# Fitting a minibinder to a helix-turn-helix regulator

A protein surface that mixes oily side chains with acids and bases poses two problems at once: a binder has to cover the hydrophobic parts and accommodate the charges beside them. The target here, a helix-turn-helix transcriptional regulator from Bacillales, presented such a surface to an 81-residue helical minibinder.

Target sequence, possibly one domain of the protein: MKTTLEFLLESHGLSKSQLAKELGVTRQTIIRTAKGNTPSLELALKIAKYFNKDVSEIFFIPNVQHVEQRREMN

Starting binder: SNMRLLMAVQSILKQVKNKRAKEVLIDLIIIIDENPGMSEEEVLRKTDEMMPDFSPSDRAEVKRLALMVREMIKEERAASQ

The two are predicted to dock like this:
């Protein structure tokens, strides 16, 4: 799963620790999520609410049609 | 394990055209996921508490979608055990 979470943190001047405190989760949970681990449904929705974005704008699966690019890179 | 659930919920949320109703549904889904023991009756009662000034049709839509997501959460948790 891909995520814009690291970009959102940087653009809002927010540390992972600060977001973890705001959402009531551990800093490690935010670190894993920012690295692309799939969050729980609850956490995904809380993050989306916090940044006032649709959850699909933050957490998504890369388009499978990019297989052409992968083939060319091989 | 949560990827399919998250994608399904994203699709459900896109169905809600009334932004205020969508915000209630999001809050309700968070509550349901935090409280996996909530019965259907508890979900319906909570929806009425959160939507006193909404139309009957908006309340009915949110109720239907919340119960749908509740079942998805239950199925995902059962499959993960």
């Amino acid at each position: 799963m891909k995520t814009t979470l690291e970009f959102l943190l940087e653009s809002h001047g927010l540390s992972k620790s600060q977001l973890a405190k705001e959402l009531g989760v551990t800093r490690q949970t935010i670190i894993r999520t920012a690295k692309g681990n799939t969050p729980s449904l609850e956490l995904a929705l809380k993050i989306a609410k916090y940044f006032n974005k649709d959850v699909s704008e933050i957490f998504f699966i890369p388009n499978v049609q990019h297989v052409e690019q992968r083939r060319e890179m091989n | 394990s949560n990827m399919r659930l998250l994608m399904a919920v994203q699709s459900i949320l896109k169905q809600v055209k009334n932004k205020r109703a969508k915000e209630v549904l999001i809050d309700l889904i968070i509550i349901i996921d935090e409280n996996p023991g909530m019965s259907e009756e508890e979900v319906l009662r909570k929806t009425d508490e959160m939507m006193p000034d909404f139309s009957p049709s908006d309340r009915a839509e949110v109720k239907r979608l919340a119960l749908m997501v509740r079942e998805m959460i239950k199925e995902e948790r059962a499959a993960s055990q």

All structures and changes in binding came from computation, with nothing measured at the bench. At each step, a script mutated the best binder so far, called the template.

Initially, the binder's first helix lay against target Leu41, Ala44, Val55 and several loop residues. Its second helix crossed target Leu45 and the charged trio of Glu42, Lys46 and Lys49.

## The two contact helices

Step 1 made Leu6→Ile in helix 1, and predicted affinity rose. Leucine had touched target Met1 and Ala44, whereas isoleucine reached Pro39, Leu41, Ala44 and Val55. Binder Gln10 also moved its hydrogen bond from the backbone of target Phe59 to that of Val55. Leucine and isoleucine are the same size, so branching nearer the backbone probably suited this hydrophobic patch. Ile6 was carried forward.

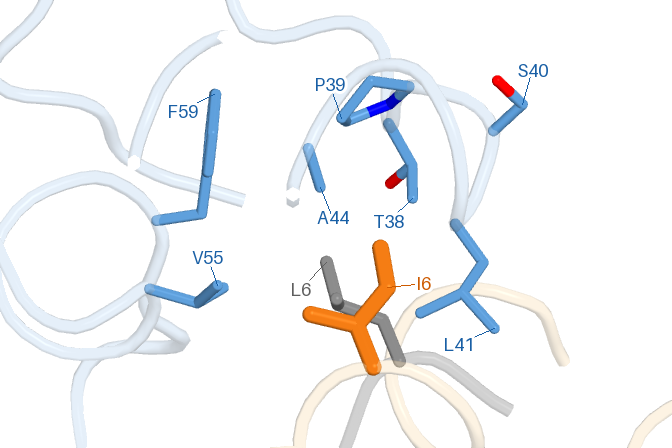
Leu6→Ile near target Pro39, Leu41, Ala44 and Val55, with the old side chain gray, the new one orange and the target's residues blue. These views use one predicted model apiece and draw its polar contacts as dashes; the description keeps to bonds found in a majority of the models.

Step 2, Leu5→Ile + Ile30→Pro, ranked far worse. Position 5 still met target Leu41, but in helix 2 the proline traded target Lys46 for Glu42, and binder Asp33 lost its contacts with Glu42. Proline lacks the amide hydrogen that a helix relies on, making it the likelier culprit.

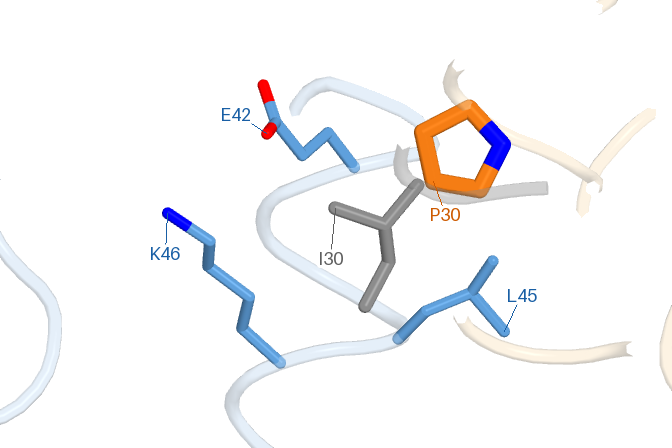
Ile30→Pro beside target Glu42, Leu45 and Lys46.

In step 3, Met3→Phe + Asp33→Ala was predicted to strengthen binding. In helix 1, phenylalanine retained methionine's contacts with target Met1, Phe59, Phe60 and Ile61, dropping Thr38. In helix 2, alanine removed a negative charge next to target Glu42, at the cost of a backbone hydrogen bond, and binder Arg77 in helix 4 formed a salt bridge with that glutamate. Relief of repulsion is a plausible explanation, though neither mutation was tested alone. Both joined the template.

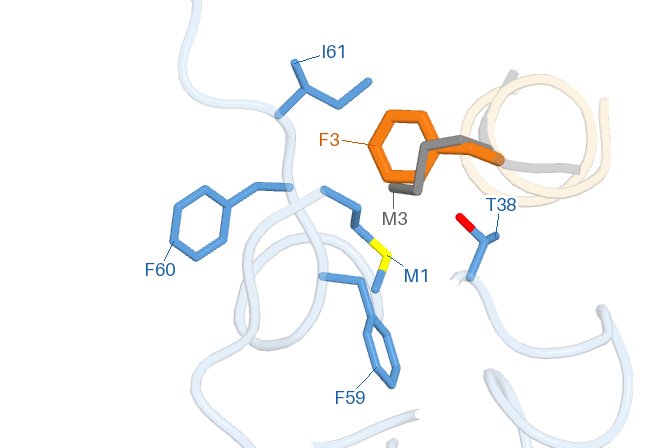
Met3→Phe among target Met1, Thr38, Phe59, Phe60 and Ile61.

## The loop patch and helix 4

Predicted binding was weaker after step 4, Phe3→Tyr + Arg77→Lys. Tyrosine lost target Phe59 and Phe60, and lysine did not maintain the bridge to target Glu42. A hydroxyl may be awkward on that nonpolar patch, and lysine has less reach than arginine, so either could have contributed.

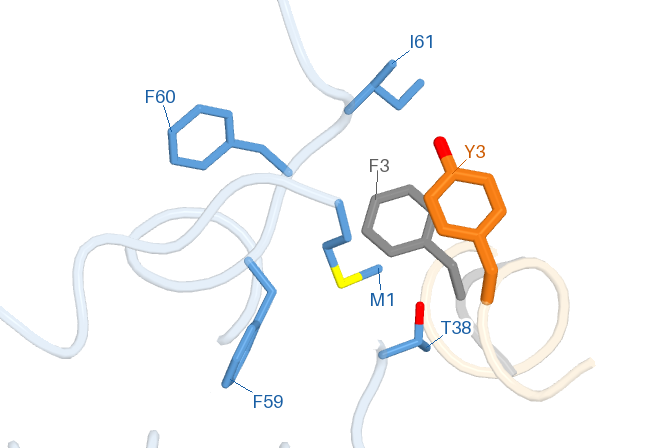
Phe3→Tyr with target Met1, Phe59, Phe60 and Ile61.

Step 5, Glu75→Ala, left predicted affinity about level and was not kept. Neither side chain at this helix 4 position made lasting contact with the target.

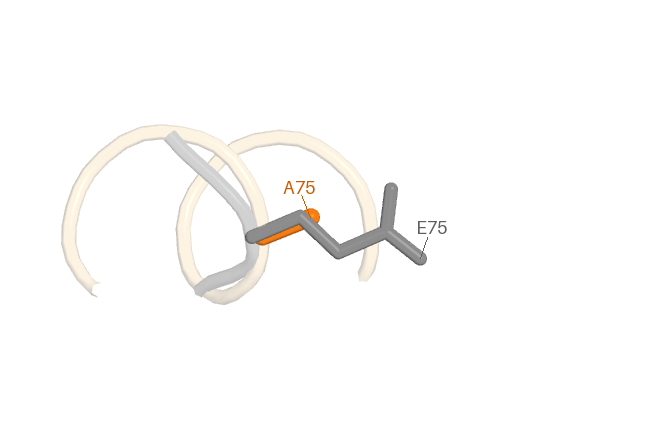
Glu75→Ala, with no target residue near enough to draw.

## Around target Leu45 and Pro39

With Ile26→Phe in step 6, predicted affinity fell. The helix 2 isoleucine had only grazed target Leu45, while the ring rested against both Leu45 and Lys49. Added contact does not explain the decline, but the result shows that touching more of the target need not help.

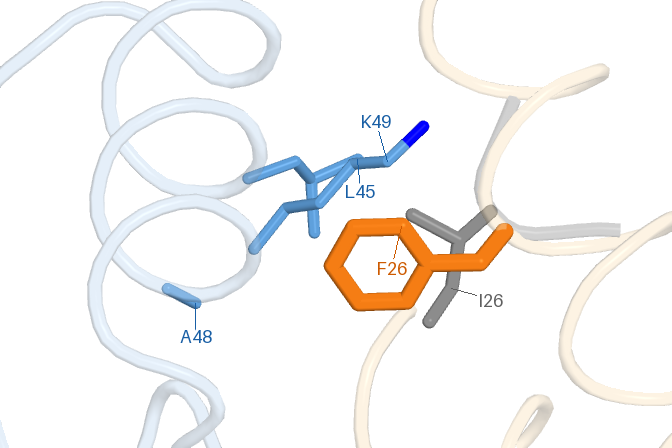
Ile26→Phe facing target Leu45, Ala48 and Lys49.

Step 7 combined Asn2→Gln + Ile6→Leu and ranked worse. Position 2 stayed at the fringe of the target loop from Thr38 to Ser40. The restored leucine lost target Leu41 and Val55, and binder Gln10 lost its hydrogen bond to the Val55 backbone. This agreed with the preference for isoleucine in step 1.

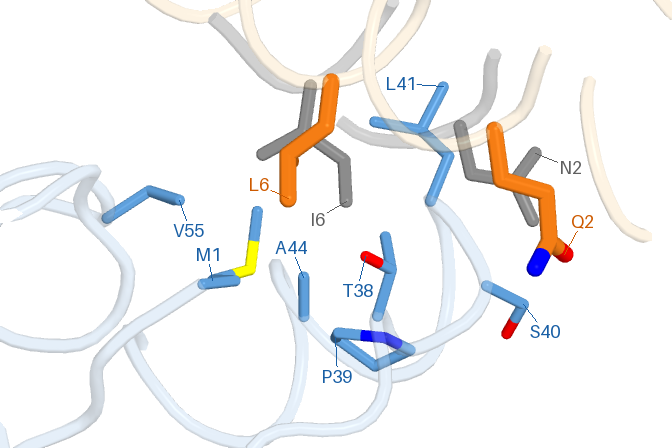
Asn2→Gln + Ile6→Leu near target Thr38, Pro39, Leu41, Ala44 and Val55.

The step 8 design, Leu13→Phe + Asp27→Phe, was predicted to bind far more weakly. Phe13 in helix 1 made fuller contact with target Leu45 than leucine had. In helix 2, however, Phe27 merely brushed target Lys49, where aspartate had formed a salt bridge. Losing that charge pair probably mattered, although two bulky rings may also have disturbed the fit.

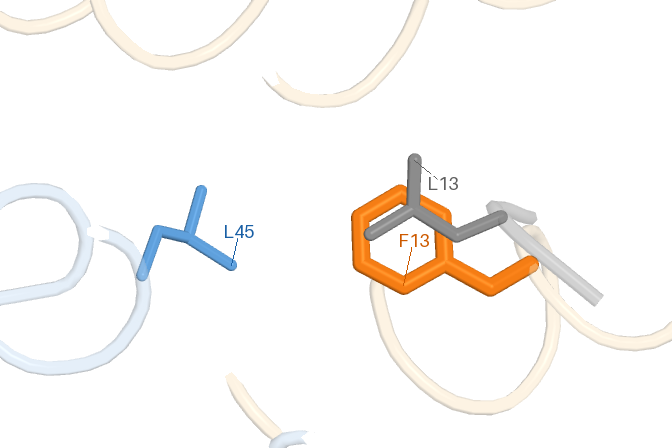
Leu13→Phe next to target Leu45.

Step 9, Asn2→Leu + Phe3→Met, ranked about the same as the template, which stayed in place. Leucine settled against target Thr38, Pro39 and Ser40, which asparagine had hardly reached, and methionine covered all of phenylalanine's partners plus Thr38. Position 3 seemed to accept either hydrophobic residue, unless the two mutations offset each other.

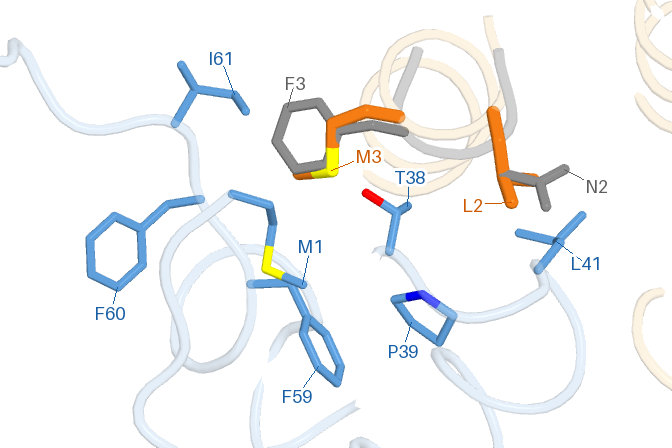
Asn2→Leu + Phe3→Met with target Met1, Thr38, Pro39, Phe59, Phe60 and Ile61.

## The target's charged residues

Predicted affinity fell sharply in step 10, with Phe3→Tyr + Glu34→Lys. Tyrosine again lost target Phe59 and Phe60. In helix 2, Glu34 had paired with target Lys46, so lysine turned an attraction into a repulsion. The bridge from binder Arg77 to target Glu42 vanished too. The charge reversal may explain why the drop exceeded that of step 4.

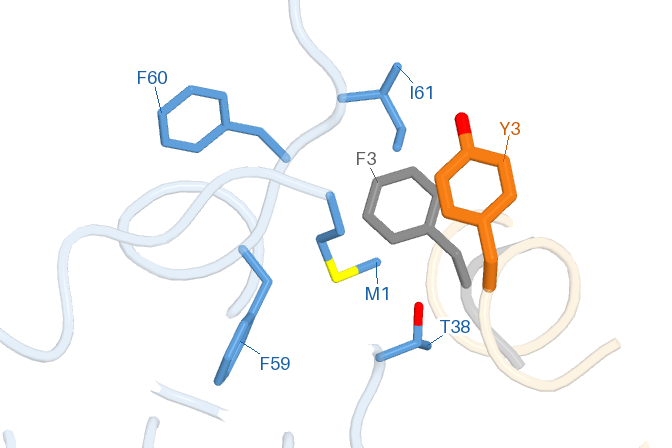
Phe3→Tyr beside target Met1, Thr38, Phe59, Phe60 and Ile61.

Step 11, Leu5→Tyr + Ile30→Trp, was predicted to weaken binding greatly. Tyrosine kept leucine's contact with target Leu41, but tryptophan left target Leu45 for Glu42. Binder Glu34 lost its bridge to target Lys46, and binder Ile6 lost target Pro39 and Val55. The large indole may not have fitted, though the tyrosine could share the blame.

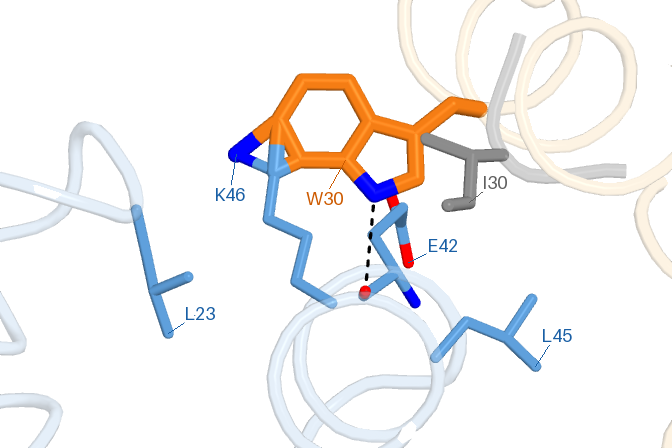
Ile30→Trp among target Leu23, Glu42, Leu45 and Lys46.

Gln10→Tyr + Ile26→Phe, in step 12, ranked far worse. Tyrosine lay against target Asp54 and Val55 but lacked glutamine's hydrogen bond to the Val55 backbone. Phe26 again met target Leu45 and Lys49. Since Phe26 alone had cost less, replacing the glutamine probably added to the damage.

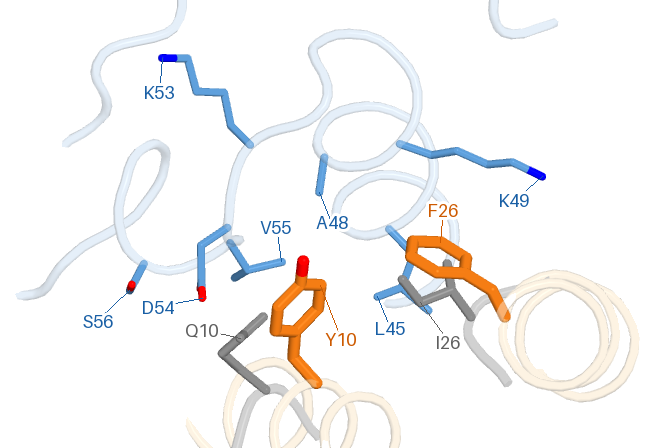
Gln10→Tyr + Ile26→Phe with target Leu45, Lys49, Asp54 and Val55.

Step 13 introduced Ala33→Ser + Glu34→Asp, and predicted binding was weaker. Serine touched target Glu42, as alanine had. Aspartate, one carbon shorter than glutamate, lost the bridge to target Lys46 and put its charge near Glu42, which no longer paired with binder Arg77. The reach of the acid appeared to matter along with its charge.

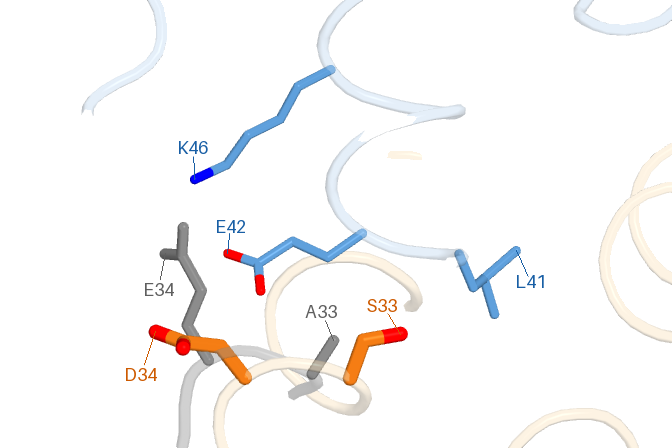
Ala33→Ser + Glu34→Asp near target Leu41, Glu42 and Lys46.

## The hydrophobic contacts and their periphery

Phe54→Ser in step 14 made little difference to predicted binding and was not adopted. This binder loop position had no steady partner on the target before or after.

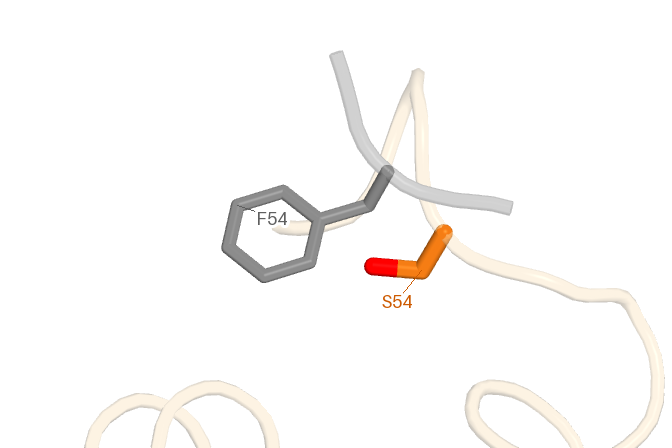
Phe54→Ser, with no target residue within drawing range.

Step 15, Ile29→Val + Ile30→Val, ranked worse. Both helix 2 positions still touched target Leu45, but position 30 no longer reached target Lys46. Each valine is one carbon smaller than isoleucine, which presumably left the target helix less well covered.

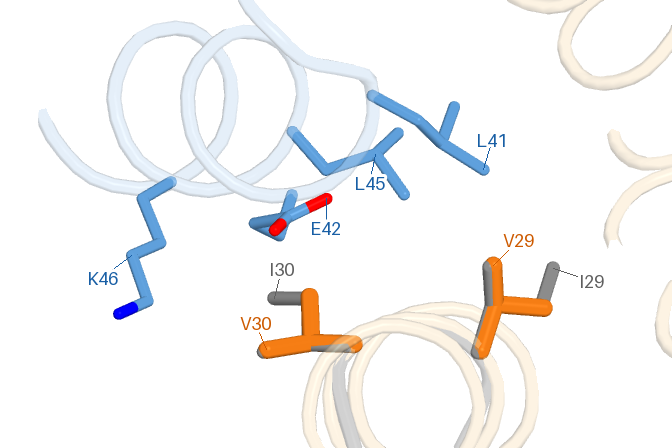
Ile29→Val + Ile30→Val facing target Leu41, Glu42, Leu45 and Lys46.

After Phe3→Thr + Ala33→Val in step 16, predicted affinity fell. Of phenylalanine's partners, threonine retained only target Met1, and binder Gln10 lost its hydrogen bond to target Val55. Valine contacted target Glu42 just as alanine had. The contacts suggest that the small, polar residue at position 3 was the greater problem.

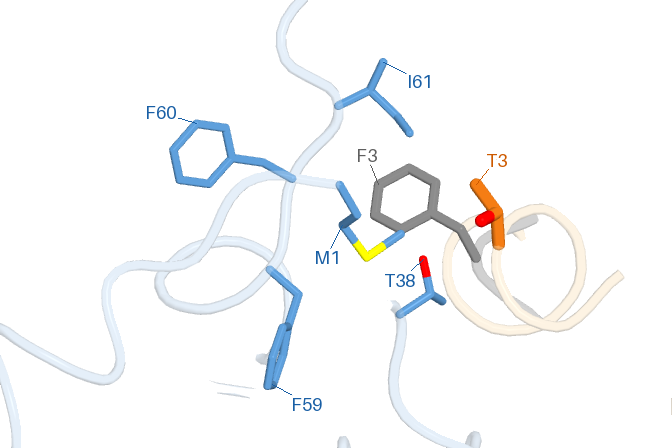
Phe3→Thr with target Met1, Phe59, Phe60 and Ile61.

Step 17 brought Ile6→Trp + Ile29→Met, and predicted binding was much weaker. Methionine preserved the contact with target Leu45. Tryptophan gained target Met1 and Phe59 but lost Leu41, while the binder shifted on the target and its Phe3 came away from Met1 and Phe60. The indole probably needed more room than the original arrangement allowed.

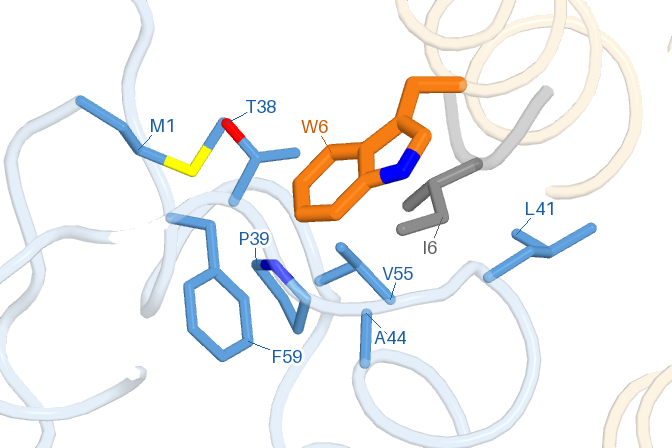
Ile6→Trp among target Met1, Pro39, Leu41, Ala44, Val55 and Phe59.

Step 18, Leu28→Ile, ranked about even with the template and was not retained. Although it sat in helix 2 between two interface residues, position 28 did not consistently touch the target with either side chain.

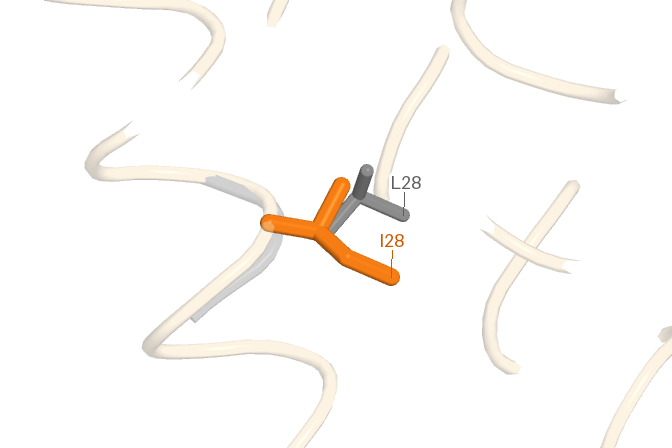
Leu28→Ile, with no target residue close enough to show.

In step 19, Ile6→Val was predicted to weaken binding. Valine held on to target Leu41 and Ala44 but lost Pro39 and Val55. It branches like isoleucine and is a carbon smaller, whereas leucine has the same size and a different branch point. The patch therefore seemed to select for both size and shape.

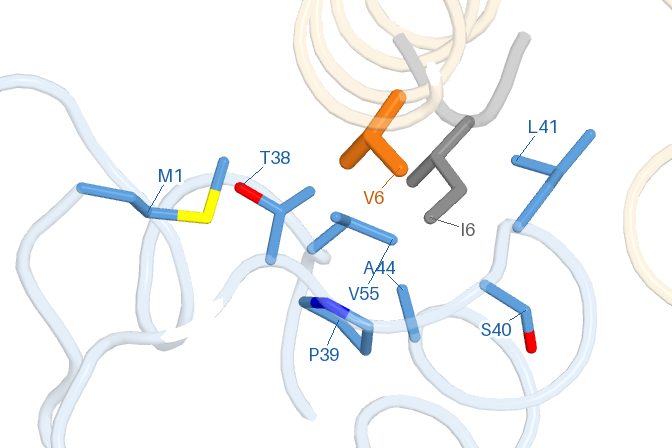
Ile6→Val beside target Pro39, Leu41, Ala44 and Val55.

## The whole interface

The best design was the one from step 3, carrying Met3→Phe + Leu6→Ile + Asp33→Ala. It ranked far better than the starting binder, and its interface was modelled with confidence.

Final binder: SNFRLIMAVQSILKQVKNKRAKEVLIDLIIIIAENPGMSEEEVLRKTDEMMPDFSPSDRAEVKRLALMVREMIKEERAASQ

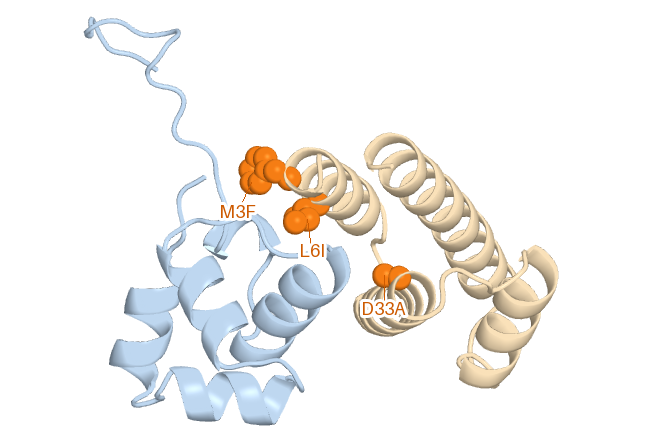
The final complex, with the target pale blue, the binder pale orange and the side chains that differ from the start as orange spheres.

For this target, the predictions favor closely fitted hydrophobic side chains. The clearest case is isoleucine at binder position 6, spanning target Pro39, Leu41, Ala44 and Val55. Less directly, they favor phenylalanine or methionine at position 3 for the target's Phe59 to Ile61 loop, and isoleucines at 29 and 30 over target Leu45. Binder Leu5, Val9 and Ile73 complete the cover of target Leu41.

Around that core, the predictions favor polar groups that reach specific partners: binder Gln10 to the backbone of target Val55, Asp27 to target Lys49, Glu34 to target Lys46 and Arg77 to target Glu42, with a small, neutral alanine at binder position 33. These preferences are less certain because they came from paired mutations.

The things to avoid appear to be like charges beside target Glu42 or Lys46, shortened salt-bridge partners, proline in helix 2, tyrosine or threonine at binder position 3, and aromatic rings at binder positions 6, 10, 26, 27 and 30.